# Substitutions in an antibody Fv against CusF

The starting design was an antibody Fv modelled against CusF, a Cu(I)/Ag(I) efflux system protein from Pseudomonadaceae. All structures and binding effects here are computed predictions, not experimental findings.

Target: MNLAHFALATVLLLPTAQAAETATTPAVNQQPTVQTASVTGTVQKLMPEKNRIVIAHGPVPALGWPAMTMGFKATPAQIASLAPGDRIAFEFRSTGMRSTILRIEKR

Starting design: VH: QVQLVQSGAEVKKPGSSVKVSCKASGYTFTSYYMHWVRQAPGQGLEWIGVIDPKDDDEAYNQKFKGRATITADKSTSTAYMELSSLRSEDTAVYYCARGPKYYSNNPNDIAVWGQGTLVTVSS VL: QIQLTQSPSSLSASVGDRVTITCSASSSIDNVYWYQQKPGKAPKAWIYKTSNLASGVPSRFSGSGSGTDYTLTISSLQPEDFATYYCQQLLEPFATFGGGTKVEIK

The two are predicted to dock like this:
């Protein structure tokens, strides 16, 4: 929930006497983009207590992402079906750093 | 005043590991991401990875291929970056940098950098 | 994956010159960040969210751009402005840096 930062002034909005401290109130107008993508990867670590899988995944061209190693939210059932070293193909939804597995298949 | 203070310079042999610390002060540690960036001599800036200190979510540049591990200790407001299986090309200044969790016009969202830690890997 | 190309990689200029540095993204991005770095020092945040000057940055600096093309401009170069400038984009969870532009005394 990334609500509600308010600040700022722009050059077009500044009276001559006001420093940059008269910030335009930042509307919460910089929302993380909600995106869906598919990729392959290798399971690096399972974190059942946190409902997460750490995956070393290939590039995600649709998002402009390079190959990375990162954590993905997953259900207990998805985690229980996997082991470190498993090669997988998966679909995920991303909102900033928070990425949630939608579908996952062993390869 | 916001400060990031890093551990001192290190000289390491190839094949060993290094762990660099970054002590944060002057802000709420869990409210910002902590990035790690390195700079080889005469070269540009290279992103290593990032951690969210609130819940330990992390992401890494795959170039480091599991050799980098970023952690955070909320009780001491300290982030760490460990790089294993060191090679001569890992010789660099390593920086921690505080970054915003989401994009905004807030001036407090600008990056704050640590002073850097020189790691020299010599054979 | 997104790449940032800075141009020029270096330039020589005299005090008082107008200097423009470009940062081109391989695909459209929302914003860039600019850092100033002097030899032996950590980078300093200089411009955030494309056009906003960090605290203490002189008004002779400006930033602009959108999509794939972004610029940092120094309207009248001063002796303390000789440094390397880096652009950076932050696409969570990762960051990408440009190769840097070294501004030197002519």
């Amino acid at each position: 929930m990334n609500l509600a930062h308010f600040a700022l002034a722009t050059v077009l909005l500044l009276p001559t006497a006001q420093a940059a401290e008269t910030a335009t109130t930042p509307a919460v107008n910089q929302q993380p983009t909600v995106q869906t993508a598919s990729v392959t990867g290798t399971v690096q670590k399972l974190m059942p207590e946190k409902n997460r899988i750490v995956i070393a995944h290939g590039p995600v061209p649709a998002l402009g992402w390079p190959a990375m190693t990162m954590g993905f939210k997953a259900t207990p059932a998805q985690i229980a079906s996997l082991a470190p070293g498993d090669r997988i193909a998966f679909e995920f939804r991303s909102t900033g750093m928070r990425s949630t597995i939608l579908r996952i298949e062993k390869r | 005043q916001v400060q990031l203070v890093q551990s001192g310079a290190e000289v390491k042999k190839p094949g060993s590991s290094v762990k660099v610390s970054c002590k944060a002060s002057g802000y709420t540690f869990t409210s910002y991401y902590m990035h790690w960036v390195r700079q080889a001599p005469g070269q540009g800036l290279e992103w290593i990875g990032v951690i969210d200190p609130k819940d330990d979510d992390e992401a890494y540049n795959q170039k480091f291929k599991g050799r980098a591990t970023i952690t955070a200790d909320k009780s001491t407001s300290t982030a760490y970056m460990e790089l294993s299986s060191l090679r001569s090309e890992d010789t660099a200044v390593y920086y921690c940098a505080r970054g915003p969790k989401y994009y905004s016009n807030n001036p407090n969202d600008i990056a704050v950098w640590g002073q850097g830690t020189l790691v020299t890997v010599s054979s | 994956q997104i790449q940032l190309t800075q141009s020029p990689s270096s330039l020589s200029a005299s005090v008082g010159d107008r200097v423009t540095i470009t940062c081109s993204a391989s695909s459209s991005i929302d914003n860039v960040y600019w850092y100033q770095q002097k030899p032996g020092k950590a980078p300093k945040a200089w411009i955030y969210k494309t056009s906003n000057l960090a605290s203490g940055v002189p008004s002779r600096f400006s930033g602009s751009g959108s999509g794939t093309d972004y610029t940092l401009t120094i309207s009248s170069l001063q002796p303390e402005d000789f440094a390397t400038y880096y652009c950076q984009q932050l696409l969570e969870p990762f960051a990408t840096f440009g190769g840097g532009t070294k501004v030197e005394i002519k």

Numbering is sequential along each chain, with no antibody scheme applied. Light-chain Pro93 and Phe94 in CDR-L3 covered a hydrophobic target patch of Trp65, Pro66, Met68, Met70 and Met97. Heavy-chain Tyr33 and Val50 also met target Met97, while heavy-chain Ala59, Tyr60 and Gln62 lay along target residues 67–70. Heavy-chain Asp56 and Asp57 formed salt bridges with target Lys50 and Arg52, respectively.

Each variant was made from and compared with the best design so far, called the reference.

## Heavy-chain Y103F

The model returned essentially unaltered binding for Y103F. Tyr103 in CDR-H3 had rested against target Gln30. Phenylalanine only grazed that area, but the pose shifted and heavy-chain Tyr102 took up the contact, perhaps compensating. The substitution was not kept.

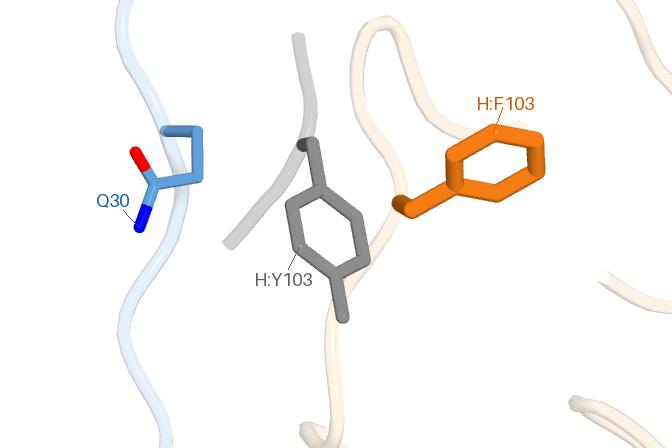
Heavy-chain Y103F beside target Gln30, with the old side chain gray, the new one orange and target residues blue. In every panel, a dashed line is a polar contact in that particular model; the text follows the consensus of the predictions, so the two can differ.

## Light-chain N31D, L91F and F94Y

This combination appeared highly detrimental to predicted binding and was dropped. Asn31 had made no steady contact, Leu91 had brushed target Leu63 and Gly64, and Phe94 had sat on target Trp65, Pro66 and Met68. The variant could not be placed reliably, and no single substitution could be blamed.

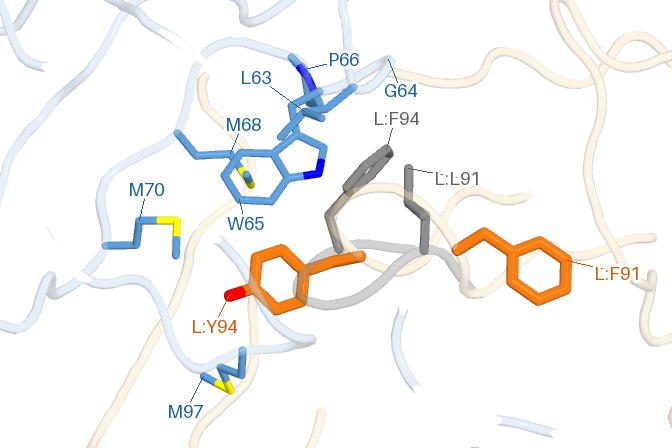
Light-chain F94Y and L91F, overlaid on the earlier pose, near target Leu63, Gly64, Trp65, Pro66 and Met68.

## Light-chain F94R

Against the target, F94R was predicted to perform far worse than the reference. No dependable pose emerged. Replacing an aromatic ring with a charged group probably suited the nonpolar surface of target Trp65, Pro66 and Met68 poorly.

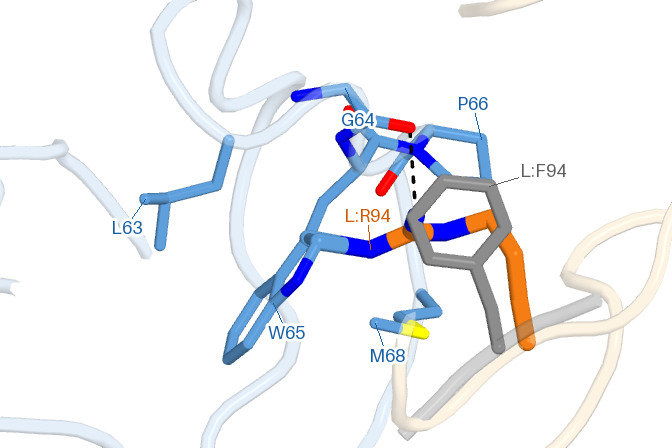
Light-chain F94R with target Leu63, Gly64, Trp65, Pro66 and Met68.

## Heavy-chain Y103T

Y103T versus the reference was computed as equivalent and was not kept. A backbone-to-backbone hydrogen bond with target Gln30 replaced the tyrosine's packing there, suggesting that the ring was dispensable.

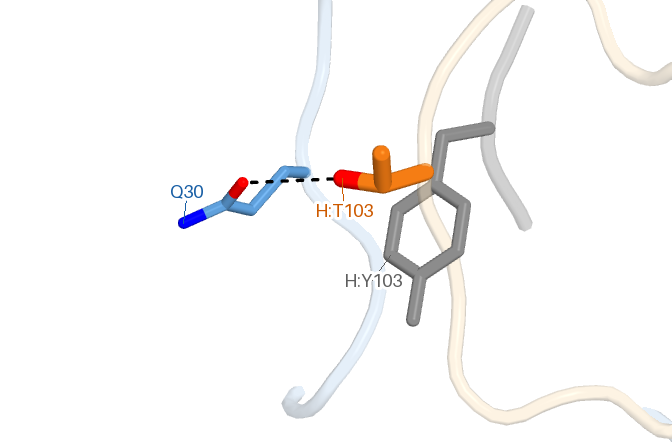
Heavy-chain Y103T beside target Gln30.

## Light-chain K49L

The model returned impaired binding for K49L. Lys49 in CDR-L2 had only skimmed target Gln30, yet the leucine variant had no reliable placement. So faint a contact did not explain the loss.

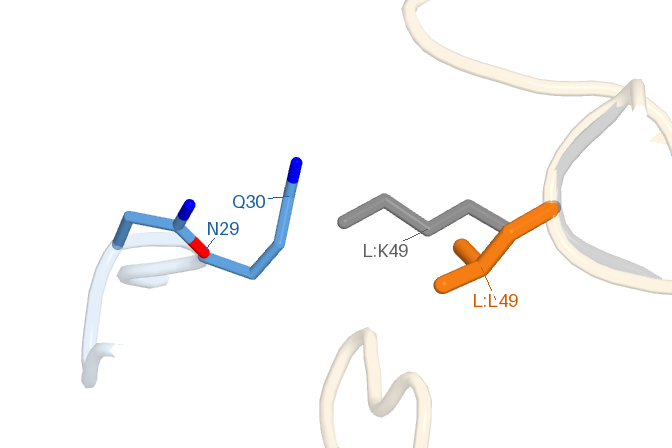
Light-chain K49L, overlaid on the earlier pose, near target Asn29 and Gln30.

## Heavy-chain A59N

A59N appeared highly detrimental to modelled binding. The methyl group of Ala59 in CDR-H2 had fitted against target Met70, and with asparagine the pose became uncertain. A larger, polar side chain may have been hard to accommodate there.

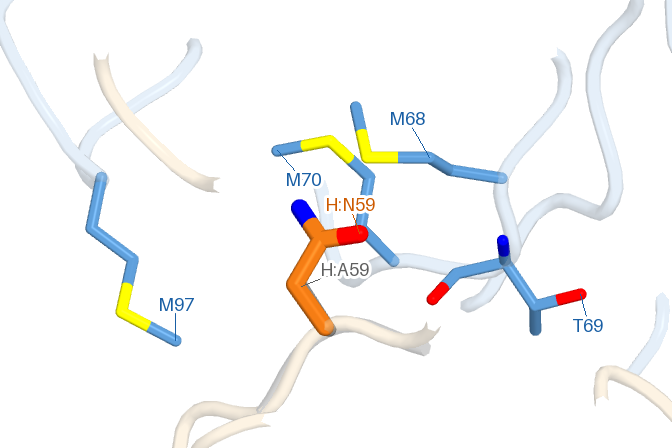
Heavy-chain A59N, overlaid on the earlier pose, with target Met68, Thr69, Met70 and Met97.

## Heavy-chain A59Y

A59Y was predicted to perform far worse than the reference, again without a trustworthy pose. Since both an amide and an aromatic ring failed, size was the likely problem. Extra bulk at target Met70 could disrupt the adjacent backbone pairing of heavy-chain Tyr60 with target Thr69.

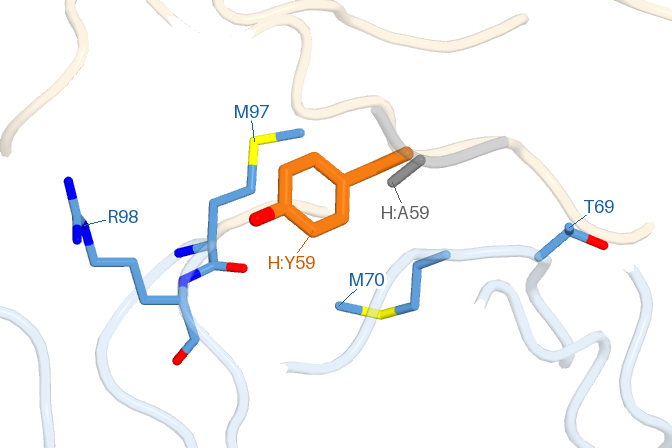
Heavy-chain A59Y, overlaid on the earlier pose, with target Thr69, Met70, Met97 and Arg98.

## Heavy-chain D57E

D57E versus the reference was computed as equivalent and was not kept. The longer acid preserved the salt bridge to target Arg52 and the contact with target Met97. Heavy-chain Asp52 gained a bridge to target Arg98, but heavy-chain Lys101 came near that same positive charge, and the bridge to target Lys50 was lost. These changes may have cancelled out.

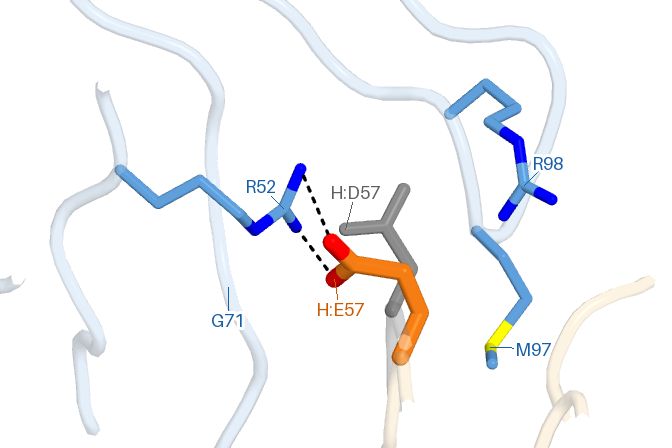
Heavy-chain D57E with target Arg52, Gly71, Met97 and Arg98.

## Light-chain E92Y

The model returned essentially unaltered binding for E92Y, so the reference stood. Tyrosine lay against target Gly96 as glutamate had. The shifted pose brought light-chain Ile2 onto target Gly64 but cost some heavy-chain packing at target Met97 and Thr69, apparently an even trade.

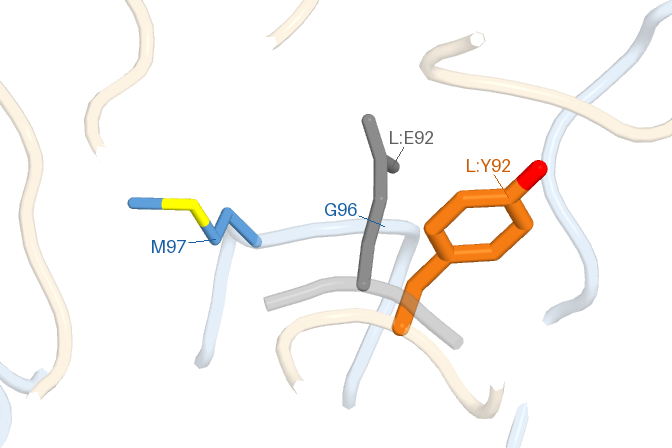
Light-chain E92Y beside target Gly96 and Met97.

## Heavy-chain V50Y and Y102W, light-chain Y48H

These substitutions together appeared highly detrimental to predicted binding. Val50 had contacted target Met97, Tyr102 had grazed target Asn2, Leu3 and Gln30, and Tyr48 had lacked a steady partner. The variant found no convincing pose. Crowding at Met97 was plausible, but V50Y was never tested alone.

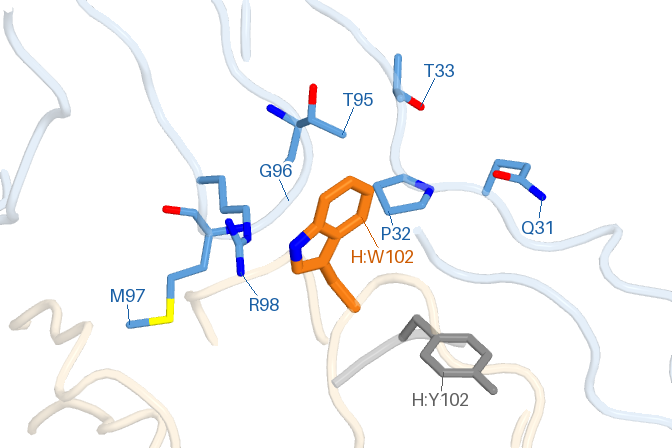
Heavy-chain Y102W, overlaid on the earlier pose, near target residues 31–33 and 95–98.

## Light-chain F94P

Against the target, F94P was predicted to perform far worse than the reference, and its placement was uncertain. Proline restricts the backbone and offers little surface to cover target Trp65, Pro66 and Met68. As with arginine, losing the ring probably mattered.

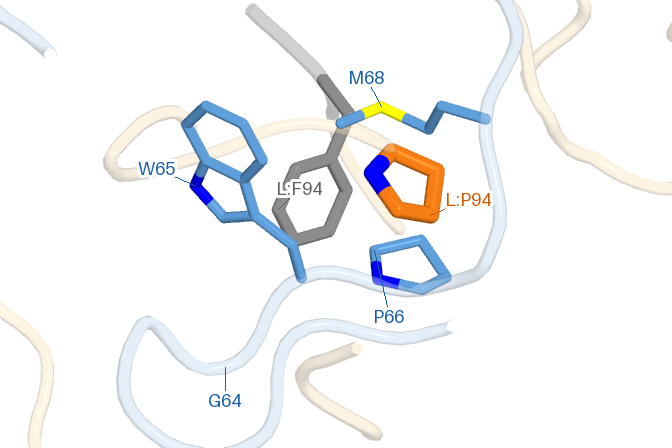
Light-chain F94P, overlaid on the earlier pose, with target Gly64, Trp65, Pro66 and Met68.

## Light-chain N52F

N52F versus the reference was computed as equivalent and was not kept. Neither residue at this CDR-L2 position steadily reached the target. A pose shift added heavy-chain contacts with target Arg52 and Gln30, without evident benefit.

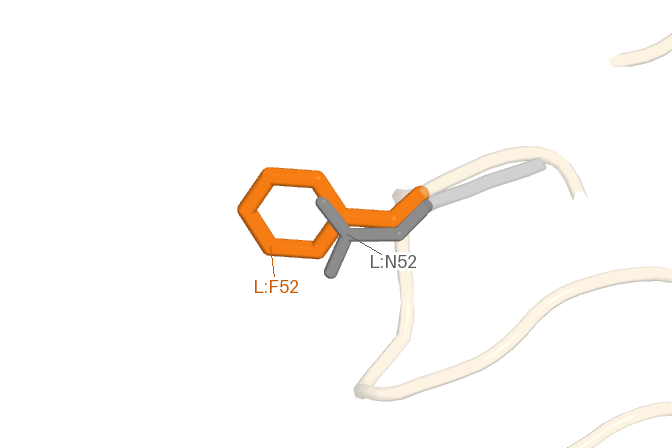
Light-chain N52F, with the old binder overlaid on the new pose and no target residue close enough to draw.

## Heavy-chain D55G

The model returned greatly improved binding for D55G, which became the reference. Asp55 in CDR-H2 had only brushed target Arg52 and Arg98, whereas the glycine backbone hydrogen-bonded to that Arg98. The backbone of heavy-chain Gly66 also bonded to target Gln44, while the bridge to target Lys50 and the contact of light-chain Glu92 with target Gly96 disappeared.

An acid near two arginines might look ideal, but this one had formed no salt bridge. Glycine's small size and backbone freedom may have let the loop settle more favorably.

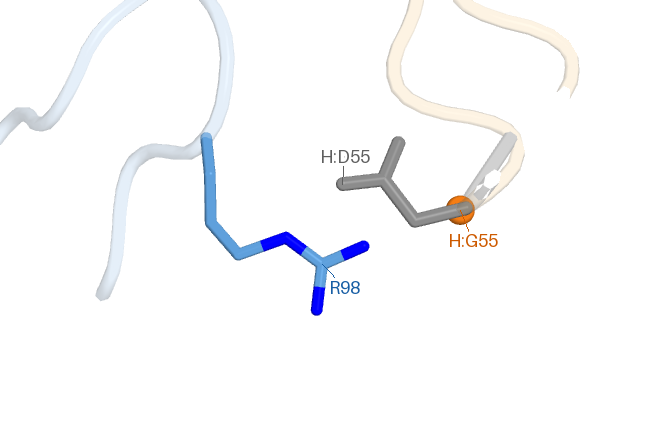
Heavy-chain D55G beside target Arg98, with the old binder overlaid on the new pose.

## Heavy-chain Y33W

Y33W appeared detrimental to predicted binding and was dropped. Tryptophan still touched target Met97 from CDR-H1, but the Fv adopted a different pose. The larger ring may not have fitted the previous arrangement.

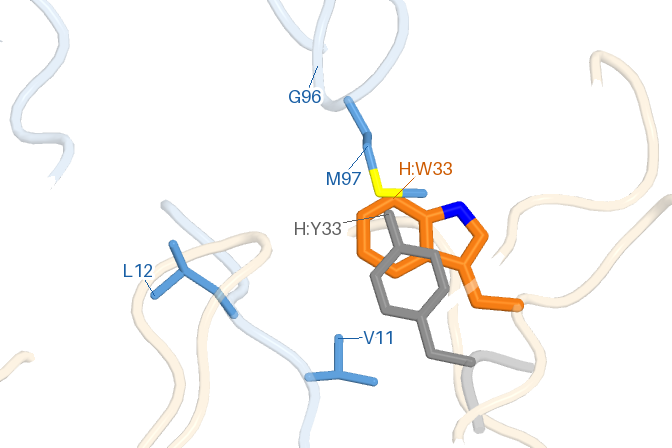
Heavy-chain Y33W with target Val11, Leu12, Gly96 and Met97.

## Light-chain P93F

P93F was predicted to perform better than the reference and was carried forward. In the reference, proline had contacted target Trp65, Met68 and Met97. Phenylalanine kept these and also reached target Met70 and Gly96, while the backbone of heavy-chain Asp56 bonded to target Arg52. Flexible, sulfur-containing methionines pair well with aromatic rings, so fuller coverage of the patch probably helped.

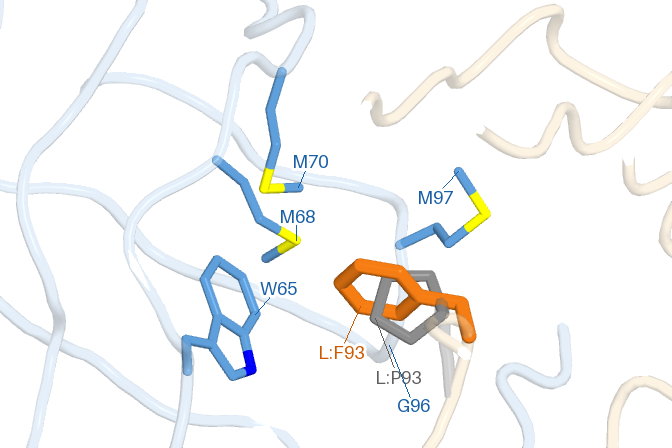
Light-chain P93F with target Trp65, Met68, Met70, Gly96 and Met97.

## Heavy-chain S104K, light-chain L91G and F94Y

This combination versus the reference was computed as stronger, and all three were kept. Tyr94 retained the ring contacts with target Pro66 and Met68 and added a hydrogen bond to the backbone of target Gly64. Gly91 gave up leucine's faint touch on that glycine, and Lys104 grazed target Val28 and Asn29, where serine had made no steady contact. Heavy-chain Tyr103 reached target Pro32, and light-chain Phe93 left target Gly96.

The new hydrogen bond was an attractive explanation, but no substitution was isolated. F94Y had also been in the unfavorable set with N31D and L91F, so its value may depend on its neighbors.

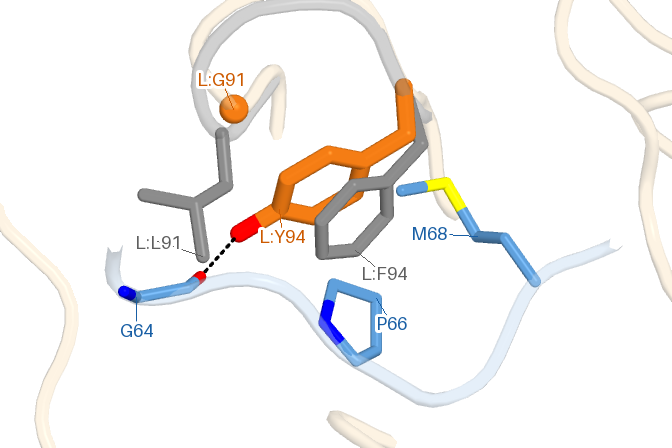
Light-chain F94Y and L91G near target Gly64, Pro66 and Met68, with the old binder overlaid on the new pose.

## Heavy-chain Y32F, R98L and I110L

The model returned essentially unaltered binding for this set, which was not kept. None of these heavy-chain positions held a steady target contact before or after, consistent with the neutral result.

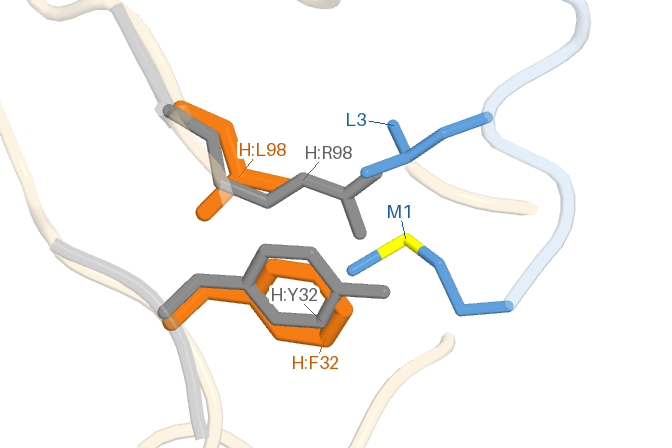
Heavy-chain Y32F and R98L with target Met1 and Leu3, the old binder overlaid on the new pose.

## Light-chain Y94L

Y94L appeared detrimental to predicted binding, so tyrosine stayed. Leucine still met target Pro66 and Met68 but lost the hydrogen bond to target Gly64. Heavy-chain Gln62 traded a bond to target His57 for bonding to target Thr69, and hydrogen bonds to target Gln44 and Trp65 vanished. Hydrophobic contact alone seemed insufficient to replace tyrosine.

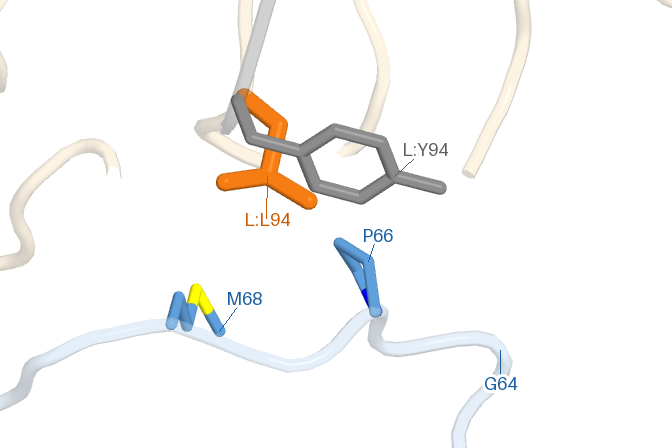
Light-chain Y94L with target Gly64, Pro66 and Met68.

## The resulting design

The best design carried heavy-chain D55G and S104K with light-chain L91G, P93F and F94Y. It was predicted to bind far better than the start, with a confidently modelled interface.

Final design: VH: QVQLVQSGAEVKKPGSSVKVSCKASGYTFTSYYMHWVRQAPGQGLEWIGVIDPKGDDEAYNQKFKGRATITADKSTSTAYMELSSLRSEDTAVYYCARGPKYYKNNPNDIAVWGQGTLVTVSS VL: QIQLTQSPSSLSASVGDRVTITCSASSSIDNVYWYQQKPGKAPKAWIYKTSNLASGVPSRFSGSGSGTDYTLTISSLQPEDFATYYCQQLGEFYATFGGGTKVEIK

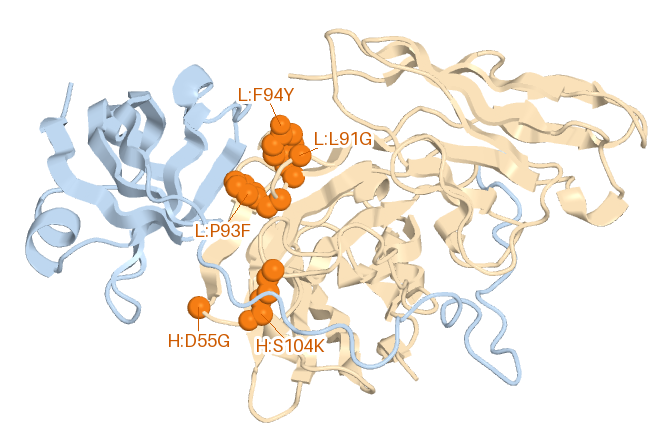
The whole final complex, with the target pale blue, the binder pale orange and side chains that differ from the start as orange spheres.

## What CusF wants from a binder

The predictions favored aromatic coverage of the methionine-rich patch. Light-chain Phe93 met target Trp65, Met68, Met70 and Met97, while light-chain Tyr94 covered target Pro66 and Met68 and bonded to the Gly64 backbone. Heavy-chain Tyr33 and Val50 completed the packing at target Met97.

In heavy-chain CDR-H2, they favored small residues alongside well-placed acids: glycine at 55, whose backbone finally bonded to target Arg52, and alanine at 59 against target Met70. Heavy-chain Asp57 bridged target Arg52 and Arg98, and glutamate had been tolerated in its place. Heavy-chain Glu58 also bridged target Arg52, and the backbones of Glu58 and Tyr60 paired with target Gly71 and Thr69.

They disfavored added bulk at heavy-chain 59 or 33, arginine, proline or leucine at light-chain 94 and, for unclear reasons, leucine at light-chain 49. The substitutions tried at heavy-chain 103 and light-chain 52 and 92 made little predicted difference.